Interviewer: The target is a CYTH domain-containing protein from a marine sediment metagenome, with this sequence: MAIEIERKFLVDDQKIDLNKVLPDPSAVTEIKQAFIVAQPDVNVRVRTYCQWPYRIPPRAELAVKIGTGPIRNEYEQPMDLAEAEELLKKYPSIHKIRYIFHIENSARYWEVDKFLDAHEGLWLAEIELGSLDEEIELPDWIGEEVTWNAEYYNCNLAK

The starting design is a 64-residue minibinder: GMSIEEIIREVRRILRFIINMQKKDNMPEKDKKKILEELKEAFMEEGVSEEILDKIIKELEEEQ

Co-folded model of the target and the binder:
């Protein structure tokens, strides 16, 4: 069990420089995820990871998040890839590319998600923090904070 | 679509995963109960009876 504390933002993709993260193979990940349970206080989800340029084997996990808002308890376990792919076909899902942007002189990093398919054109950024009031310096490509905007919850974006 | 047999096999797999996760991650009983309650509601909407779900959960808990 781990406590997860996150803030979420819209991204101005015209200002973001992807060359700063390429060609680090661990910094770019194709993610597909599906929600078996998508309730406000409990999410049960399946996620697959495929990293570019395929030097890291694809993997899958089942995760449970419990709690409301930006602070949740999270439980995760590895899952068979083929089984996860079957679940992705059945349940509402998201397809996105995640880019990791490291912050100079910090252990923190931005997870910048480029959504594909039904949400093509949408970019969101998330940062995991030690507390909600932890101070962070916002890059110029960070836009409006949407941490509490249900329109941008992954379970509500899943189709 | 999936046959009812395929649905039940998938349901058993997911429920087993949650029950094993509780043991491995020291999940509090209240969290396990909440997760299982929500999963049962989701699977009942897919057509699996609560009686079948309760039987599967009991069987999986007895495997340990």
């Amino acid at each position: 069990m781990a406590i997860e504390i996150e803030r979420k933002f819209l991204v101005d993709d015209q200002k973001i420089d992807l060359n700063k993260v390429l060609p680090d193979p661990s910094a770019v990940t194709e993610i597909k995820q599906a929600f078996i349970v998508a309730q406000p206080d409990v999410n049960v989800r399946v996620r697959t990871y495929c990293q570019w340029p395929y030097r890291i084997p694809p993997r899958a996990e089942l995760a449970v998040k419990i709690g409301t808002g930006p602070i949740r308890n999270e439980y995760e376990q590895p899952m068979d890839l083929a089984e996860a792919e079957e679940l992705l076909k059945k349940y509402p899902s998201i397809h996105k590319i995640r880019y990791i942007f490291h912050i100079e002189n910090s252990a923190r990093y931005w997870e910048v998600d480029k959504f594909l398919d039904a949400h093509e054109g949408l970019w969101l950024a998330e940062i995991e923090l030690g507390s909600l009031d932890e101070e962070i310096e916002l890059p110029d490509w960070i836009g409006e904070e949407v941490t509490w905007n249900a329109e941008y919850y992954n379970c509500n974006l899943a189709k | 679509g999936m046959s009812i047999e395929e649905i039940i096999r998938e349901v058993r797999r997911i429920l087993r995963f949650i029950i094993n996760m509780q043991k491995k991650d020291n999940m509090p009983e209240k969290d396990k109960k909440k997760i299982l309650e929500e999963l049962k509601e989701a699977f009942m909407e897919e057509g699996v009876s609560e009686e079948i779900l309760d039987k599967i959960i009991k069987e999986l808990e007895e495997e340990q």

Where do they meet?

Designer: The binder's first two helices and their connecting loop cover hydrophobic strand residues of the target, including I36, V37, L62, V64, I66 and Y75. At the edges, the target's D41, E83 and K90 form salt bridges. Every structure and binding outcome here is computed, and none is measured. Each round is compared with the baseline, the best design so far.

Interviewer: Would M to L at position 21 be a step backward for this binder?

Designer: Yes, predicted binding worsens. In the first helix, M21 lies against the target's L62, Y75, E76 and Q77. Leucine keeps all but L62, probably because its shorter, branched side chain cannot reach as far.

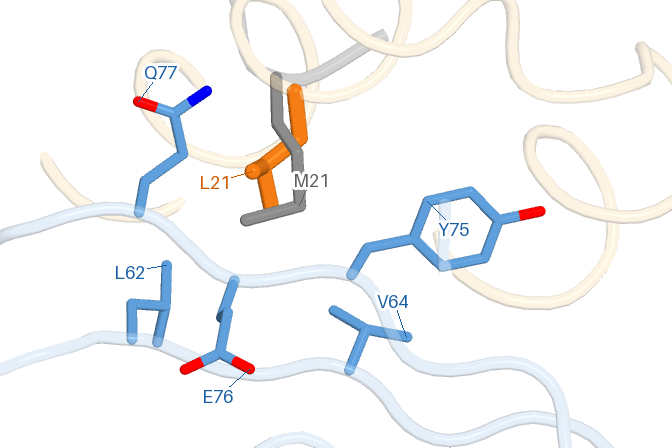
M to L at position 21, with the old side chain gray, the new one orange, and target residues L62, V64, Y75, E76 and Q77 blue. Here and below, any dashes link polar atoms that lie close in one sampled model; a bond that most other predictions lack is treated as absent in the text.

Interviewer: Could M to Q at position 21 cost the binder some of its grip?

Designer: Yes, the modelled grip loosens sharply, and no reliable bound arrangement emerges. Glutamine has roughly methionine's length, but its polar amide likely suits the greasy surface at target L62 poorly.

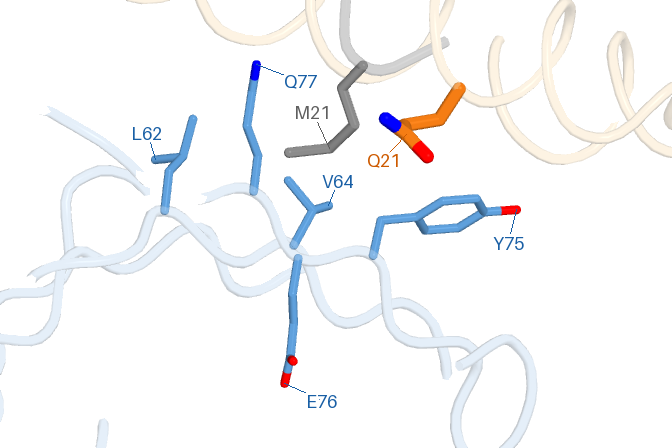
M to Q at position 21, near target L62, V64, Y75, E76 and Q77.

Interviewer: True or false: with D to K at position 25, I to A at 35 and A to V at 42, the variant binds less tightly than the baseline.

Designer: True, far less tightly in the prediction, and its placement is uncertain. Originally, D25 hydrogen-bonds to target Q77, I35 rests on target V64 and I66, and A42 grazes target I36 and V37. Alanine could leave a hollow, but this round cannot separate the substitutions.

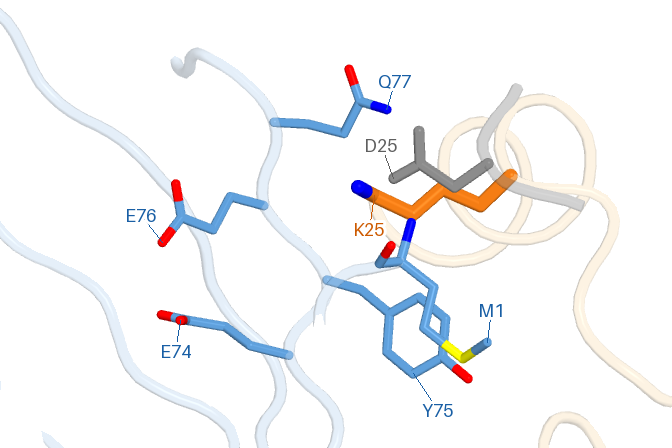
D to K at position 25, overlaid on the earlier design's pose, near target M1, Y75, E76 and Q77.

Interviewer: Is binding preserved, improved or reduced following K to M at position 24, E to D at 38 and L to K at 39?

Designer: Greatly reduced, the prediction says, with no dependable pose. K24 only brushes target Q77, whereas the second helix presses E38 against target V37, Q39 and V42, and L39 against target V37 and V44. Putting a charge among those valines is a plausible cause, though untested alone.

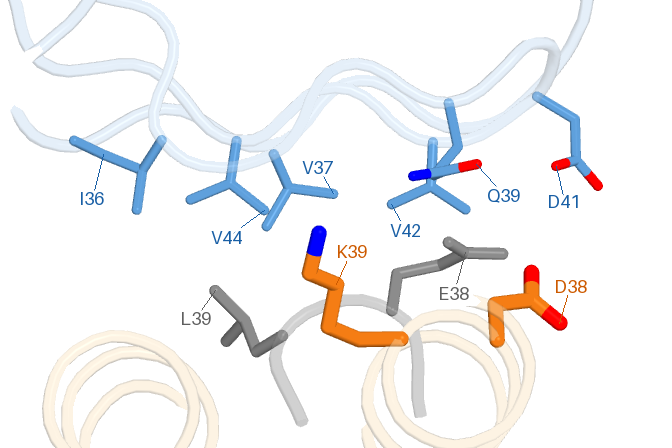
E to D at position 38 and L to K at 39, near target V37, Q39, D41, V42 and V44.

Interviewer: Would M to L at position 21, D to V at 31 and E to A at 46 set the binder back?

Designer: Yes, predicted binding falls steeply, and the pose is unresolved. Besides shortening residue 21, this removes the groups through which D31 hydrogen-bonds to target Y75 and E46 engages target K90 and Y91. Those losses may explain why it fares worse than leucine alone.

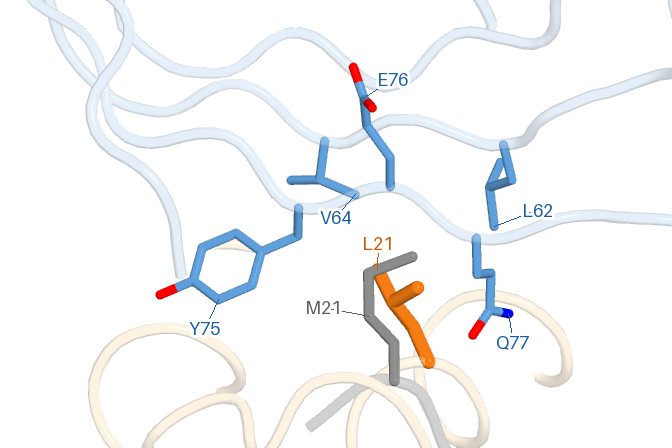
M to L at position 21, beside target L62, V64, Y75, E76 and Q77.

Interviewer: Could I to L at position 18, D to S at 25 and I to E at 35 weaken the hold?

Designer: Yes, the computed hold weakens, and the binder sits differently. Residue 18 moves from the fringe of target L62 and V64 onto I66 and Y75, while S25 has no lasting contact. Binder E35 keeps target I66 but leaves V64, hydrogen-bonding to N73 and Y75. The shift may let its charge escape a hydrophobic patch.

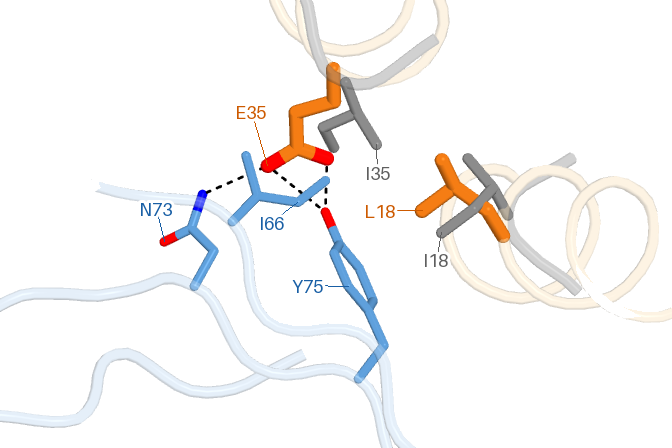
I to E at position 35 and I to L at 18, with the old binder overlaid on the new pose, near target I66, N73 and Y75.

Interviewer: True or false: M to R at position 27 gives a weaker binder.

Designer: True, much weaker as modelled, with no trustworthy placement. M27 sits in the connecting loop, against target Y75. Methionine can mould itself to an aromatic ring, and charged arginine apparently cannot fill that role here.

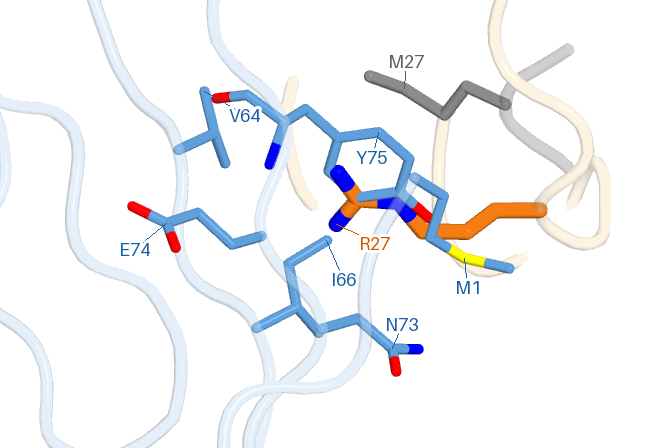
M to R at position 27, overlaid on the earlier design's pose, near target V64, I66, N73 and Y75.

Interviewer: Is binding preserved, improved or reduced following A to L at position 42?

Designer: Reduced, by the prediction. Leucine reaches target I36, which alanine only skims. However, binder F43 loses I36, binder L39 loses target V44, and binder E46 loses its hydrogen bond to target Y91. The extra bulk seems to displace its neighbours on the second helix.

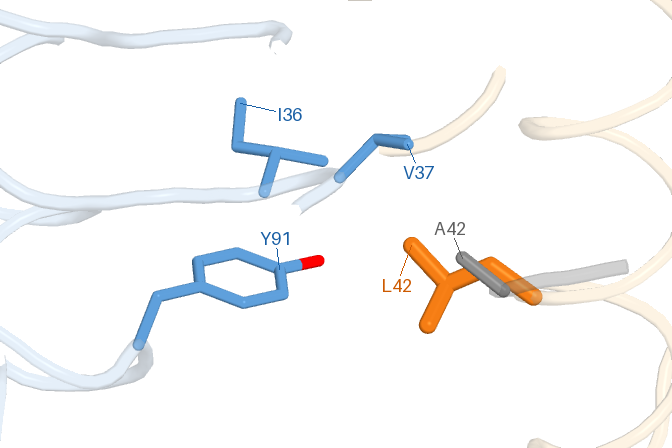
A to L at position 42, near target I36, V37 and Y91.

Interviewer: Would P to A at position 28, I to L at 35 and E to I at 46 be a step backward?

Designer: Yes, a large predicted one, leaving no convincing complex. The substitutions remove a rigid loop proline beside target Y75, reshape the contact with target V64 and I66, and erase the salt bridge to target K90. Any of these could matter.

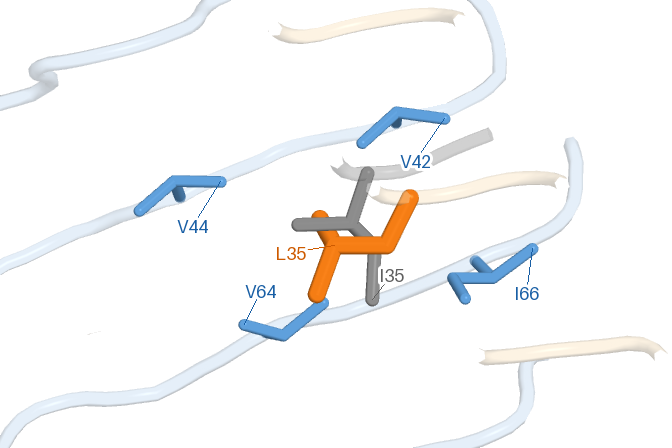
I to L at position 35, near target V42, V44, V64 and I66.

Interviewer: Could F to L at position 43 cost some grip?

Designer: Yes, much of the predicted grip goes. F43 rests on target I36, while leucine merely brushes target Y91. Binder E10 also loses target L87 and K90 and lies near the like-charged E86, and binder E38 leaves target V37. The ring may help seat both helices.

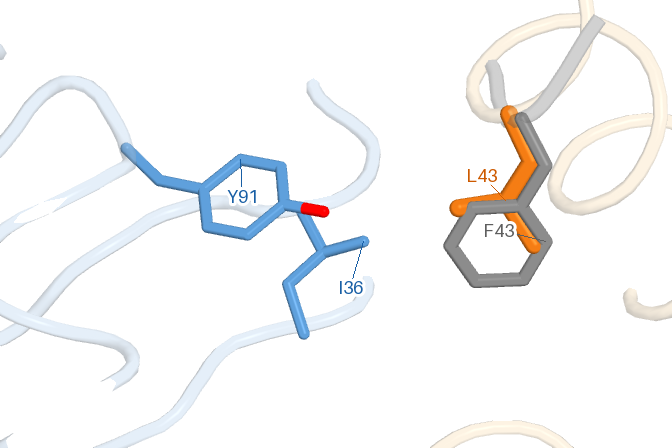
F to L at position 43, beside target I36 and Y91.

Interviewer: True or false: the variant with K to N at position 34 binds less tightly.

Designer: True, according to the model. K34, on the second helix, forms a salt bridge with target D41 and lies along V42. Asparagine, shorter and neutral, hardly reaches either, so length and charge probably both count. Binder D25 gains contact with target Y75, but binder D31 loses its hydrogen bond there.

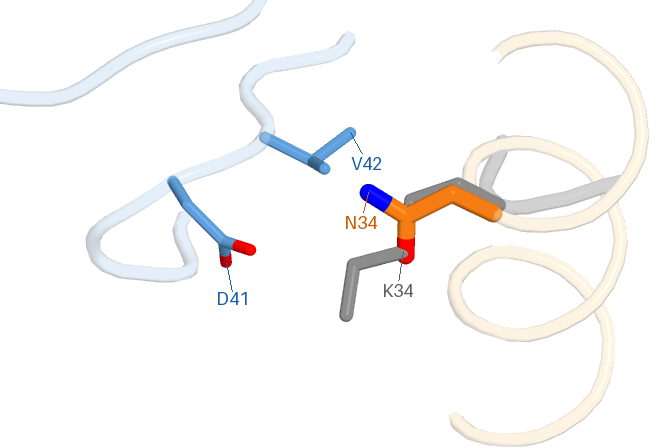
K to N at position 34, beside target D41 and V42.

Interviewer: Is binding preserved, improved or reduced following M to L at position 27?

Designer: Predicted binding is reduced. Leucine still meets target Y75, and binder D25 and E46 gain some packing. Yet binder E10 loses its salt bridge to target K90, F17 loses target M79, and M21 loses target E76. Perhaps branching in the loop nudges the first helix.

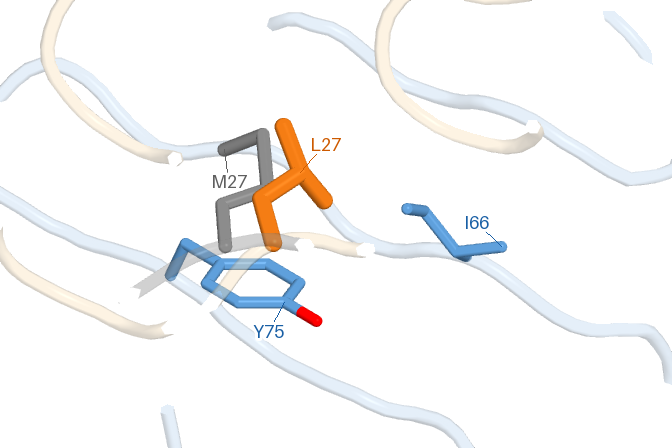
M to L at position 27, near target I66 and Y75.

Interviewer: Would I to Y at position 14, I to F at 18 and D to E at 25 be a setback?

Designer: Yes, a severe one in the prediction. Residue 14 trades target I36 for L87, F18 settles on target V64, and E25 swaps target Q77 for Y75 and a hydrogen bond to the M1 backbone. Binder E10 loses target L87, and M21 loses target E76. Two added rings may crowd the first helix, though neither is tested separately.

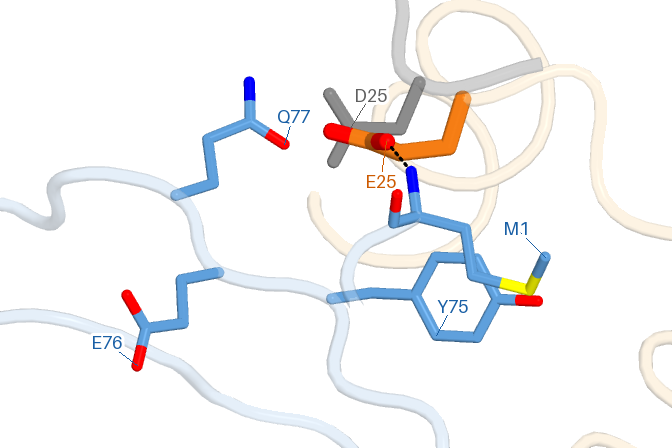
D to E at position 25, near target M1, Y75, E76 and Q77.

Interviewer: Could M to L at position 21, D to Q at 25 and A to V at 42 loosen the grip?

Designer: No, the predicted grip tightens, and this becomes the baseline. L21 keeps only target Y75 and E76. Q25 replaces the bond to target Q77 with hydrogen bonds to the target backbone at M1 and E76, and V42 takes over target I36 from binder F43. Glutamine can both donate and accept hydrogen bonds, which may suit an exposed strand edge. Since leucine alone does worse, the gain presumably needs one or both companions.

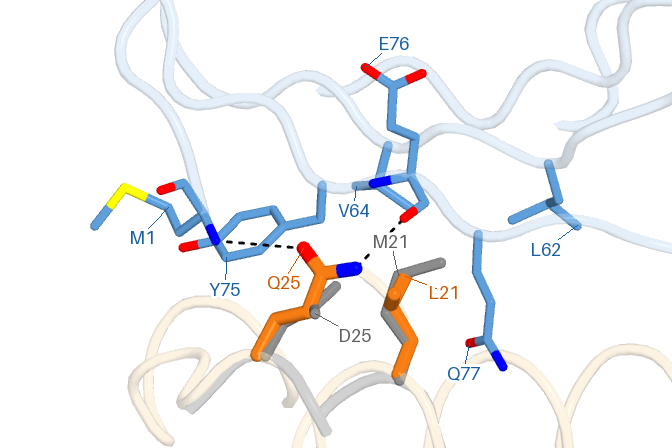
M to L at position 21 and D to Q at 25, near target M1, L62, Y75, E76 and Q77.

Interviewer: True or false: E to V at position 10, F to L at 17 and E to R at 46 bind less tightly than this new baseline.

Designer: True, as computed. V10 gives up the salt bridge to target K90 and most contact with L87. F17 spans target L62, Q77, P78 and M79, a patch leucine only skims. R46 keeps target Y91 but exchanges the other K90 salt bridge for a backbone hydrogen bond. Binder V42 also loses target I36, and extra packing by binder I14 and I18 apparently cannot compensate.

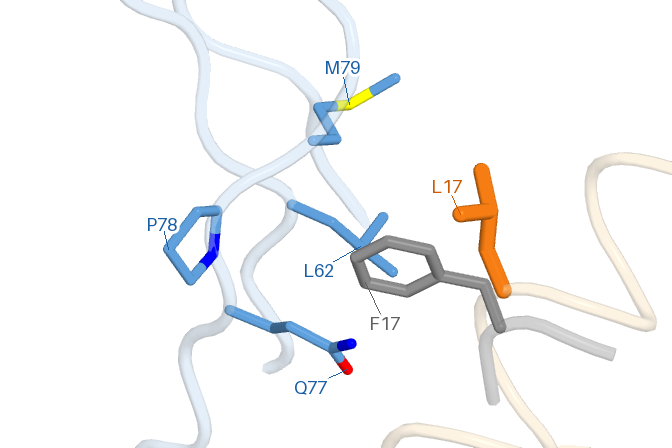
F to L at position 17, beside target L62, Q77, P78 and M79.

Interviewer: Is binding preserved, improved or reduced following I to A at position 35 alone?

Designer: Drastically reduced in the model, with no credible pose. A methyl group probably cannot cover target V64 and I66 as isoleucine does. This substitution could also account for the earlier failure that includes it.

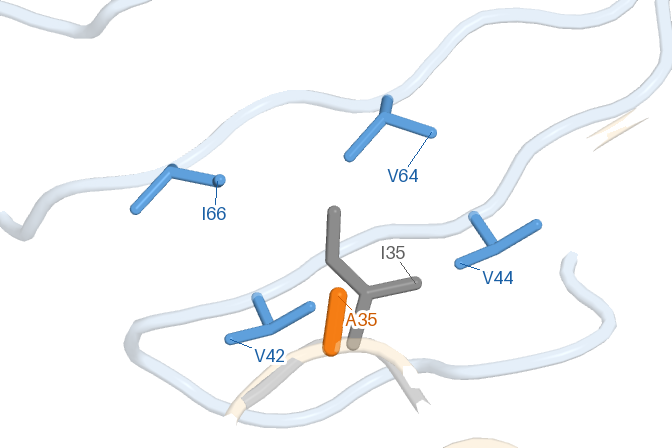
I to A at position 35, overlaid on the earlier design's pose, near target V42, V44, V64 and I66.

Interviewer: Would I to H at position 56 be a step backward?

Designer: No, a predicted step forward, and it joins the baseline. This position, in the third helix, makes no lasting target contact with either residue. Elsewhere, binder I14 gains target L87, I18 gains target L62 and Q25 gains target Y75, while V42 loses target I36. The helices may settle differently, but the contacts do not show why histidine helps.

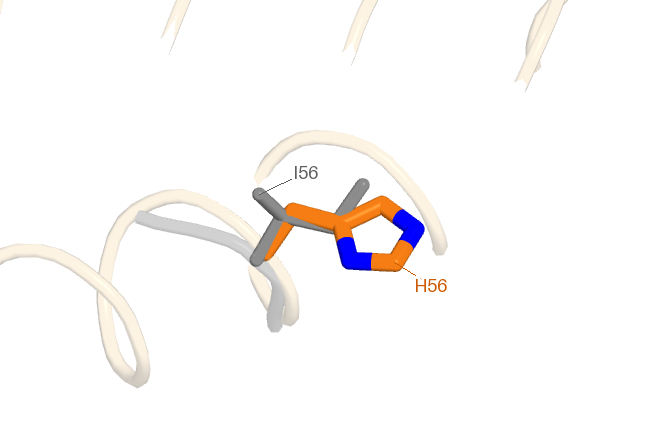
I to H at position 56, with no target residue close enough to be drawn.

Interviewer: Could M to G at position 27 cost the binder some grip?

Designer: Yes, the expected grip loosens greatly. Glycine scarcely meets target Y75, although binder D31 gains packing there. Losing the side chain likely uncovers the ring and makes the loop floppier.

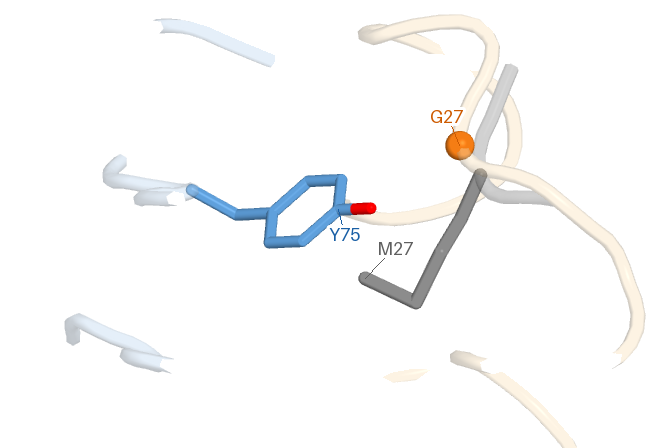
M to G at position 27, beside target Y75.

Interviewer: Which design comes out best overall?

Designer: The one carrying M to L at position 21, D to Q at 25, A to V at 42 and I to H at 56. It has a confidently modelled interface and far better predicted binding than the start. Its sequence is: GMSIEEIIREVRRILRFIINLQKKQNMPEKDKKKILEELKEVFMEEGVSEEILDKHIKELEEEQ

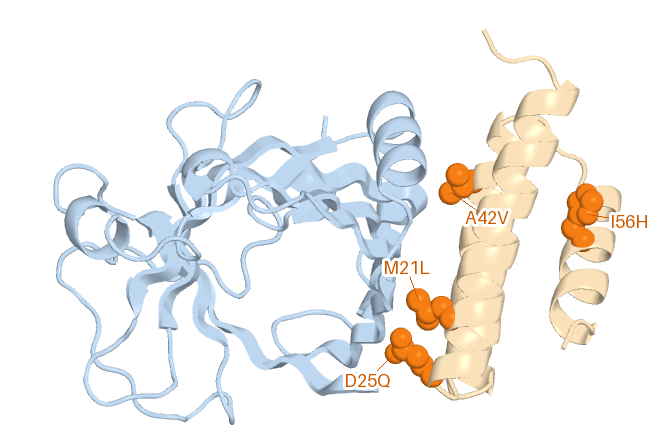
The final complex, with the target pale blue, the binder pale orange, and side chains that differ from the start as orange spheres.

Interviewer: What does this target want from a binder?

Designer: The predictions favor closely fitted hydrophobic side chains over its strands. The clearest cases are binder I35 on target V64 and I66, M27 on target Y75, and F43 on target I36. Binder I14, F17, I18 and L39 complete that surface, though they are only changed in combinations.

Around the rim, the predictions favor a long positive side chain at binder position 34 for target D41. The best design also keeps E10 and E46 for target K90, and D31 for target Y75. Its L21, Q25 and V42 are supported as a set, with Q25 bonding to the target backbone, while H56 seems to help indirectly.

They argue against shrinking the hydrophobic anchors, putting polar or charged groups in their place, and crowding position 42 with leucine. Even conservative substitutions can disturb the fit, so a new contact has to be weighed against what its neighbours lose.